# Designing a minibinder against an SseB N-terminal domain

The surface this binder covers runs from a loop bearing neighboring tryptophans, across a helix rich in arginine and aromatic side chains, to a second helix and the loop beyond it. It belongs to an SseB protein N-terminal domain-containing protein from Pseudonocardiaceae. All structures and binding outcomes here are computed predictions, not measurements.

Target sequence: MTADMRTVRTLAELAELTRSGEAPYLRYSPGPESDAEHSSTDHESGLTMPGVSANPLTAPGWWTLPLEDWLARRVCQYLREVDEGARPWLLSGREVDFGPDNEPLLVDIRPVAWIAPELVEEARERYTTRLNAGAATHRDH

Starting minibinder, 74 residues: MLKRLANDEGLDLYYDPETKTVEIPDSRAKLNNDGIAPLTDAETGKRYAVLLDPFADKSDPDEIRAAFTVLEIP

Substitutions always refer to the binder, and each variant is built on and compared with the best design so far.

## The tryptophan patch and the binder's N-terminus

Should we expect A56K+E63I+L71D to boost binding? No, expect a decline. Beforehand, binder Ala56 makes a backbone hydrogen bond to target Arg80, binder Glu63 rests against target His138, and binder Leu71, on the last strand, grazes target Trp63 and Leu65. The variant cannot be placed reliably on the target. Aspartate may suit that greasy patch poorly, but any of the substitutions could be responsible.

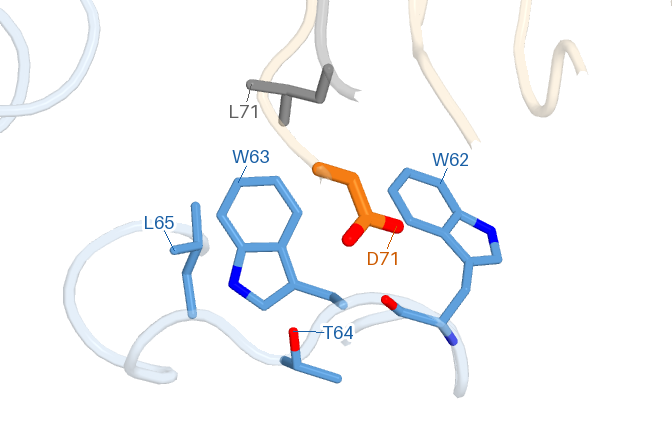
L71D near target Trp62, Trp63 and Leu65, with the variant laid onto the earlier pose, the old side chain gray, the new one orange and target residues blue. Throughout, dashed lines are the polar contacts of just the one model drawn; some don't hold up in repeat predictions, and the text doesn't count them.

Does L2T retain, exceed or fall short of the binding of the best design so far? It is predicted to retain it. The binder shifts, but neither side chain at this N-terminal loop position keeps steady contact with the target. Leucine stays.

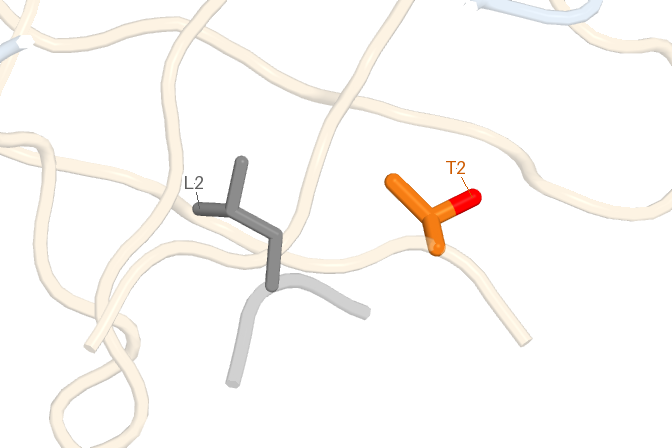
L2T, with the old binder laid onto the new pose and no target residue close enough to draw.

## The helical face and the binder's outer loops

Does D34H+D53E+F55Q do anything to binding at all? Not really, it is modelled as neutral. In the binder's loops, His34 gives up aspartate's salt bridge to target Arg74, and Gln55 loses phenylalanine's packing against target Cys76, Arg124 and Tyr127. However, binder Glu53 gains a salt bridge to target Arg73 and a hydrogen bond to target Tyr127, and the repositioned binder forms hydrogen bonds to the backbone of target Ala133 and Thr137. Gains may offset losses, and the variant is set aside.

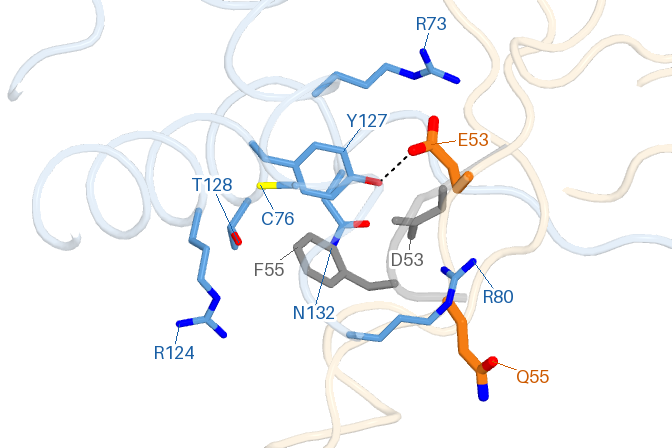
F55Q and D53E among target Arg73, Cys76, Arg80, Arg124 and Tyr127.

True or false: E9L binds less tightly than the best design so far? False; it is predicted to bind more tightly, and it is carried forward. Neither side chain at this loop position holds a target contact, but the binder settles differently. Its Phe55 now meets target Thr128, its Thr69 hydrogen-bonds to the backbone of target Leu131, and its Pro74 reaches target Trp62. The benefit therefore seems indirect.

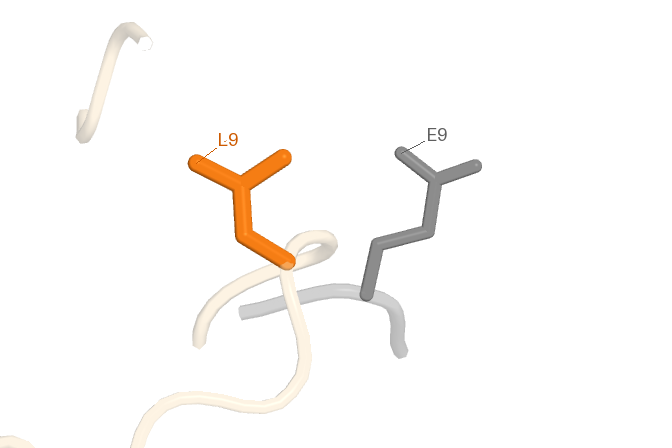
E9L, with the old binder laid onto the new pose and no target residue within drawing range.

## The binder's C-terminal end

Should we expect a boost from A6E+P74A? No, expect no change in binding. Binder loop position 6 loses a faint contact with target His138. At the binder's tip, Ala74 loses proline's contact with target Trp62 but stays against target Thr64 and adds a backbone hydrogen bond to it. The binder shifts and trades other contacts, apparently evenly. Neither substitution is kept.

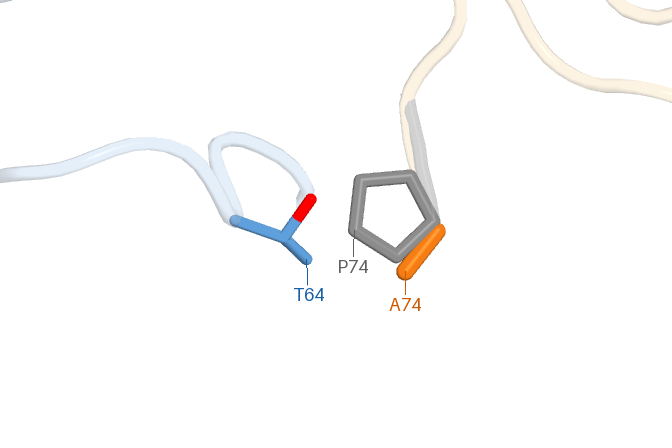
P74A beside target Thr64, with the old binder laid onto the new pose.

Does D62Q+L71M+I73N match, exceed or fall short of the best design so far? Its predicted binding falls short. Binder Asp62, in the helix, has no steady partner, whereas binder Leu71 now lies against target Trp63 and Leu65, and binder Ile73 against target Trp62. The variant yields no trustworthy arrangement to inspect. Disturbed hydrophobic packing is a plausible cause, though no substitution is isolated.

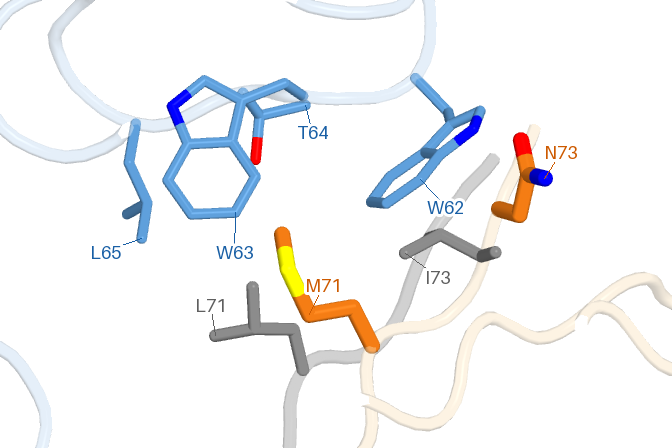
L71M and I73N beside target Trp62, Trp63, Thr64 and Leu65.

## The central strands and the binder's helix

Does L52F affect binding at all? Not really, the prediction is neutral, and leucine stays. This strand position hydrogen-bonds to target Arg73 through its backbone, which either residue can do.

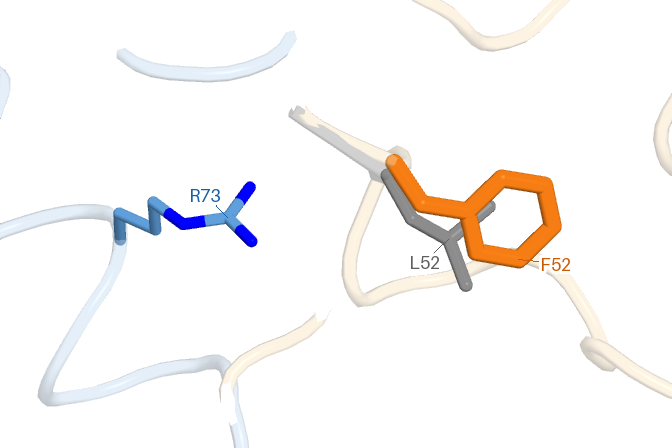
L52F beside target Arg73.

True or false: R65S loosens binding? False; predicted binding is roughly equal. Neither arginine nor serine at this helix position engages the target steadily. Some contacts elsewhere drop away at no evident cost, and the variant is not adopted.

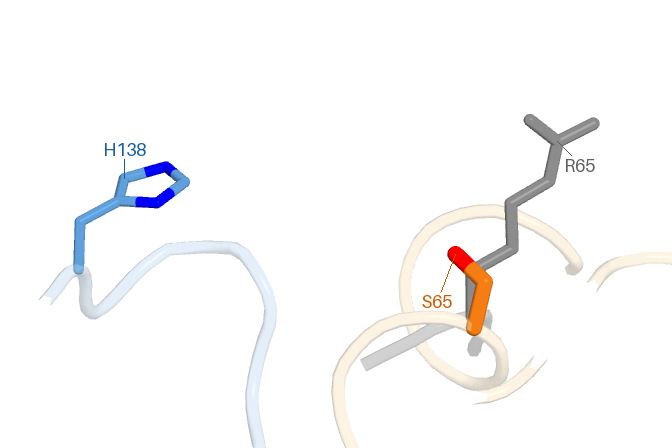
R65S with target His138.

Is D53S likely to boost binding? Yes, a boost is predicted, and serine is carried forward. In the binder's loop, Asp53 presses against target Tyr127 and Asn132 and hydrogen-bonds to the latter, while Ser53 only brushes Tyr127. Lost contacts do not explain a gain. One possibility is that aspartate pays more to shed water here than its hydrogen bond returns.

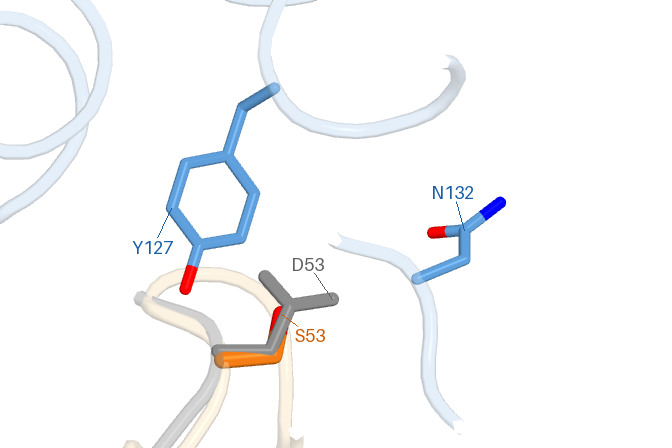
D53S beside target Tyr127 and Asn132.

Does I36D+I73S retain, exceed or fall short of the binding of the best design so far? It is predicted to fall far short. Binder Ile36, on a strand, nestles against target Trp62 and Trp70. Aspartate keeps the former contact and gains a salt bridge to target Arg73, but loses Trp70. Binder Ser73, meanwhile, gives up isoleucine's contact with target Trp62. The new charge pair apparently cannot replace nonpolar cover for the tryptophans, although the two substitutions' effects cannot be separated.

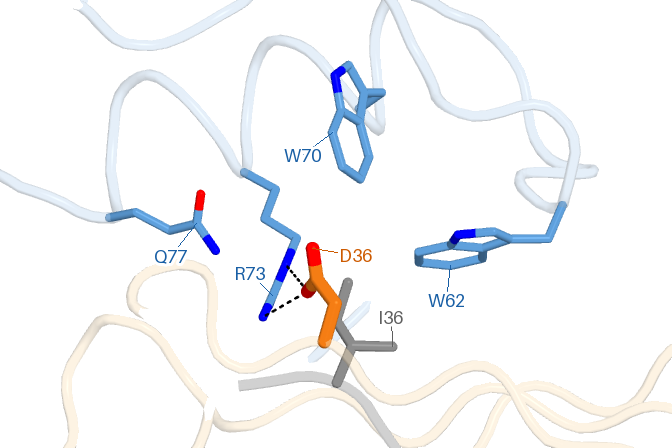
I36D among target Trp62, Trp70, Arg73 and Gln77.

Does R65S+A66K do anything to binding? Yes, it strengthens predicted binding, and both helix substitutions are kept. Binder position 65 still has no steady partner, and position 66 skims target Ala133 before and after. Elsewhere, binder Pro54 regains contact with target Gln77, and binder Ala56 loses its hydrogen bond to target Arg80. The earlier neutral result for R65S points toward A66K or the combination, but the contacts offer no clear mechanism.

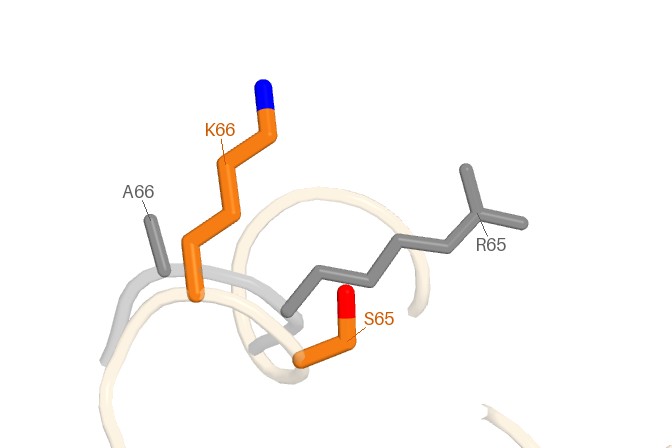
A66K and R65S, with no target residue close enough to draw.

## The charged rim, the core and the periphery

True or false: N33K+S53V+F68M binds less tightly than the best design so far? True, according to the prediction. In the binder's loops, Lys33 stays against target Asp101 but swaps a hydrogen bond to that residue's backbone for one to target Tyr78, and Val53 leans on target Tyr127 and Asn132, where serine made little contact. Binder strand position 68 loses its light touch on target Ala133. Valine may undo the benefit of serine, but the cause is not isolated.

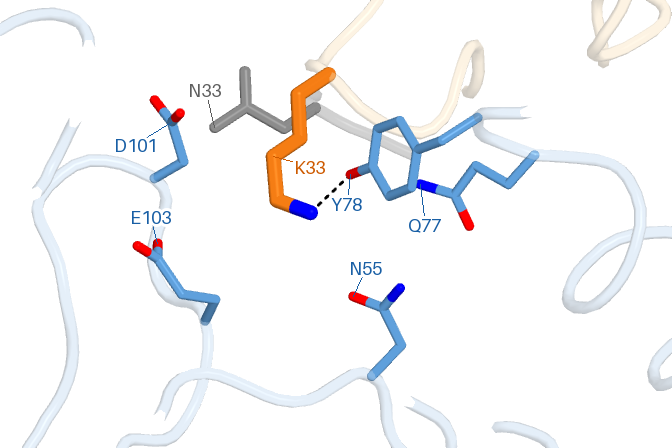
N33K near target Gln77, Tyr78, Asp101 and Glu103.

Should we expect L51M to improve binding? No, expect a decline. Both side chains at this strand position sit against target Trp63, so the contacts do not explain the difference. Branched leucine may fit the ring better, or flexible methionine may cost more to hold still.

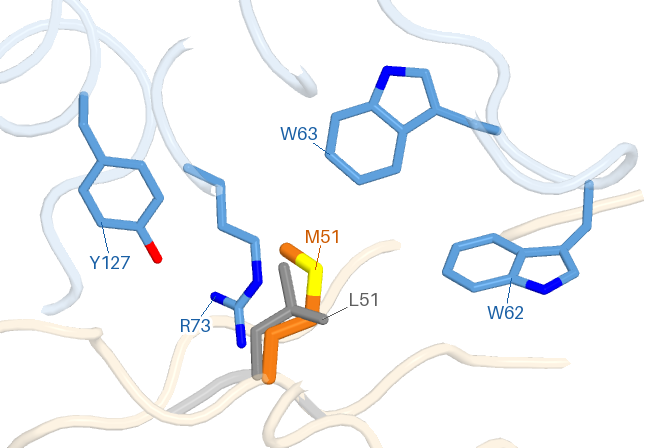
L51M among target Trp62, Trp63, Arg73 and Tyr127.

Does K20R match, exceed or fall short of the best design so far? It matches it in predicted binding. The swap preserves the positive charge at a strand position with no lasting target contact before or after. Lysine stays.

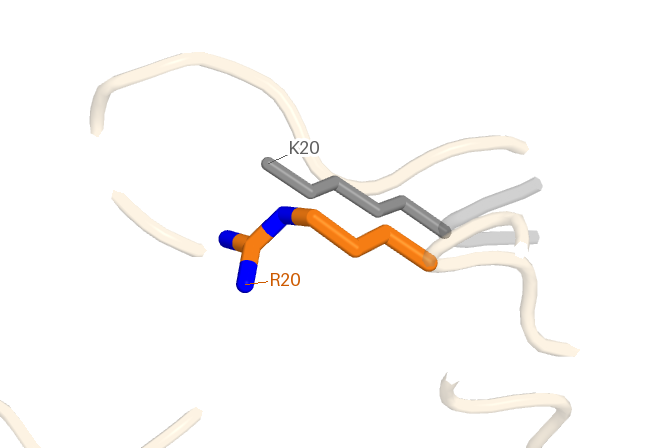
K20R, with no target residue near enough to show.

Does A6N+N33K+P38L change binding at all? Yes, it is predicted to strengthen it, and all three are carried forward. Binder Leu38, on a strand, reaches target Trp62, where proline had no steady contact, and binder Asn6 newly grazes target Gly134. Binder Lys33 loses asparagine's hydrogen bond but lies against acidic target Asp101 and Glu103, although it also approaches the like charge of target Arg74. Extra tryptophan packing is an appealing explanation, but no substitution can take sole credit. N33K has now appeared in both a losing and a winning combination.

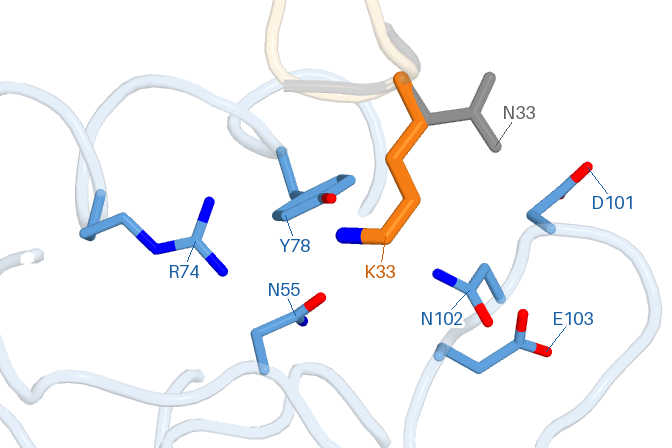
N33K near target Arg74, Tyr78, Asp101 and Glu103.

True or false: D34E+L52G+F68Q weakens binding? True, it is modelled as binding less tightly. Binder Glu34 preserves the salt bridge to target Arg74 and the backbone hydrogen bonds to target Arg73 and Gln77. Binder Gly52 keeps its backbone bond to target Arg73, and binder Gln68 still brushes target Gly134, though no longer Ala133. Such similar contacts explain little. Glycine in a strand, or the loss of hydrophobic side chains, may unsettle the binder's own fold.

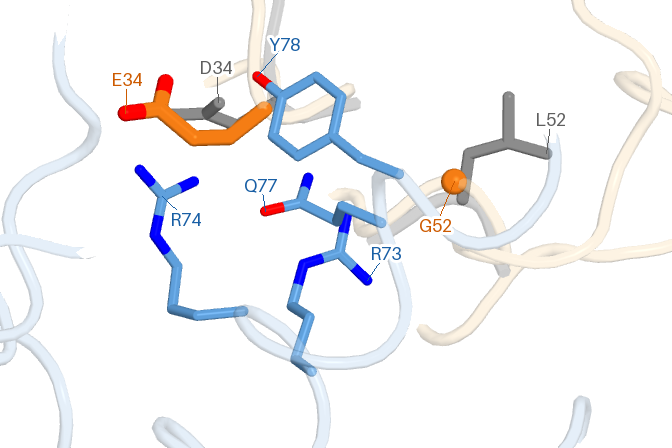
D34E and L52G beside target Arg73, Arg74, Gln77 and Tyr78.

Should we expect R4K+N32D to boost binding? No, expect no change. Neither loop position has a steady target contact in either form, and the substitutions are not kept.

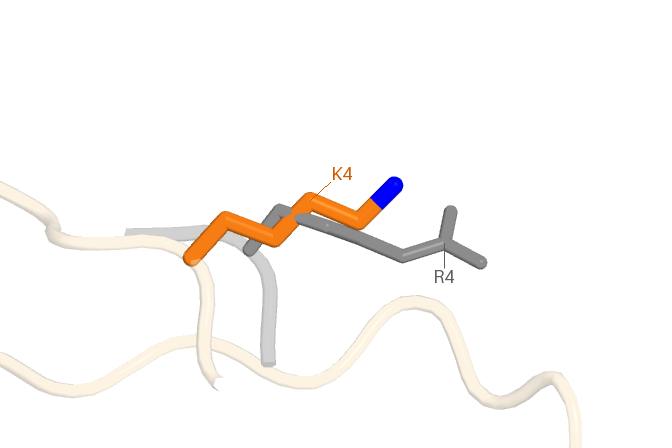
R4K, with no target residue close enough to draw.

## The whole interface

The best design overall is A6N+E9L+N33K+P38L+D53S+R65S+A66K. Its predicted binding is far better than that of the starting design, and its interface is modelled with confidence.

Final sequence: MLKRLNNDLGLDLYYDPETKTVEIPDSRAKLNKDGIALLTDAETGKRYAVLLSPFADKSDPDEISKAFTVLEIP

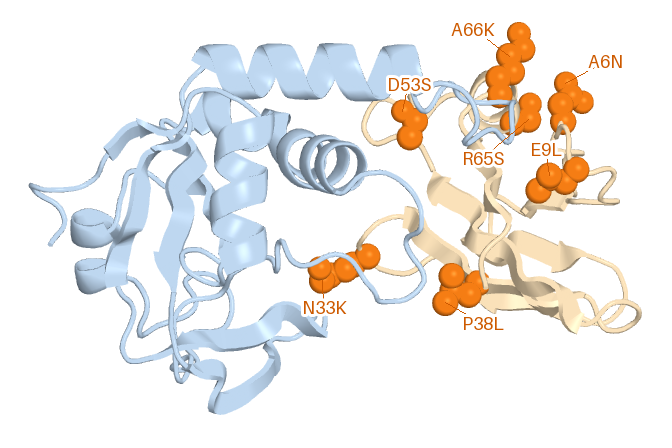
The final complex, with the target pale blue, the binder pale orange and side chains that differ from the start as orange spheres.

The predictions favor nonpolar cover for target Trp62, Trp63, Leu65 and Trp70, supplied by binder Ile36, Leu38, Ala49, Leu51, Leu71 and Ile73. Every combination that puts a polar or charged residue at binder position 36, 71 or 73 fares worse, and at position 51 even methionine does worse than leucine.

Along the target's helices, binder Asp34, Gly35 and Leu52 offer backbone hydrogen bonds to target Arg73, and Asp34 pairs with target Arg74. Binder Pro54 and Phe55 cover target Cys76 and Tyr127. This region appears more adaptable: binder position 52 accepts phenylalanine, and positions 34 and 55 change without net cost in a variant that gains other contacts.

Around these contacts, the predictions favor a small, uncharged serine at binder position 53 and leucine at 9, with lysines at 33 and 66 supported only in combination. They advise caution with glycine at 52 and valine at 53, and they weigh most heavily against trading hydrophobic packing on the target's tryptophans for polar side chains, even when a salt bridge comes in return.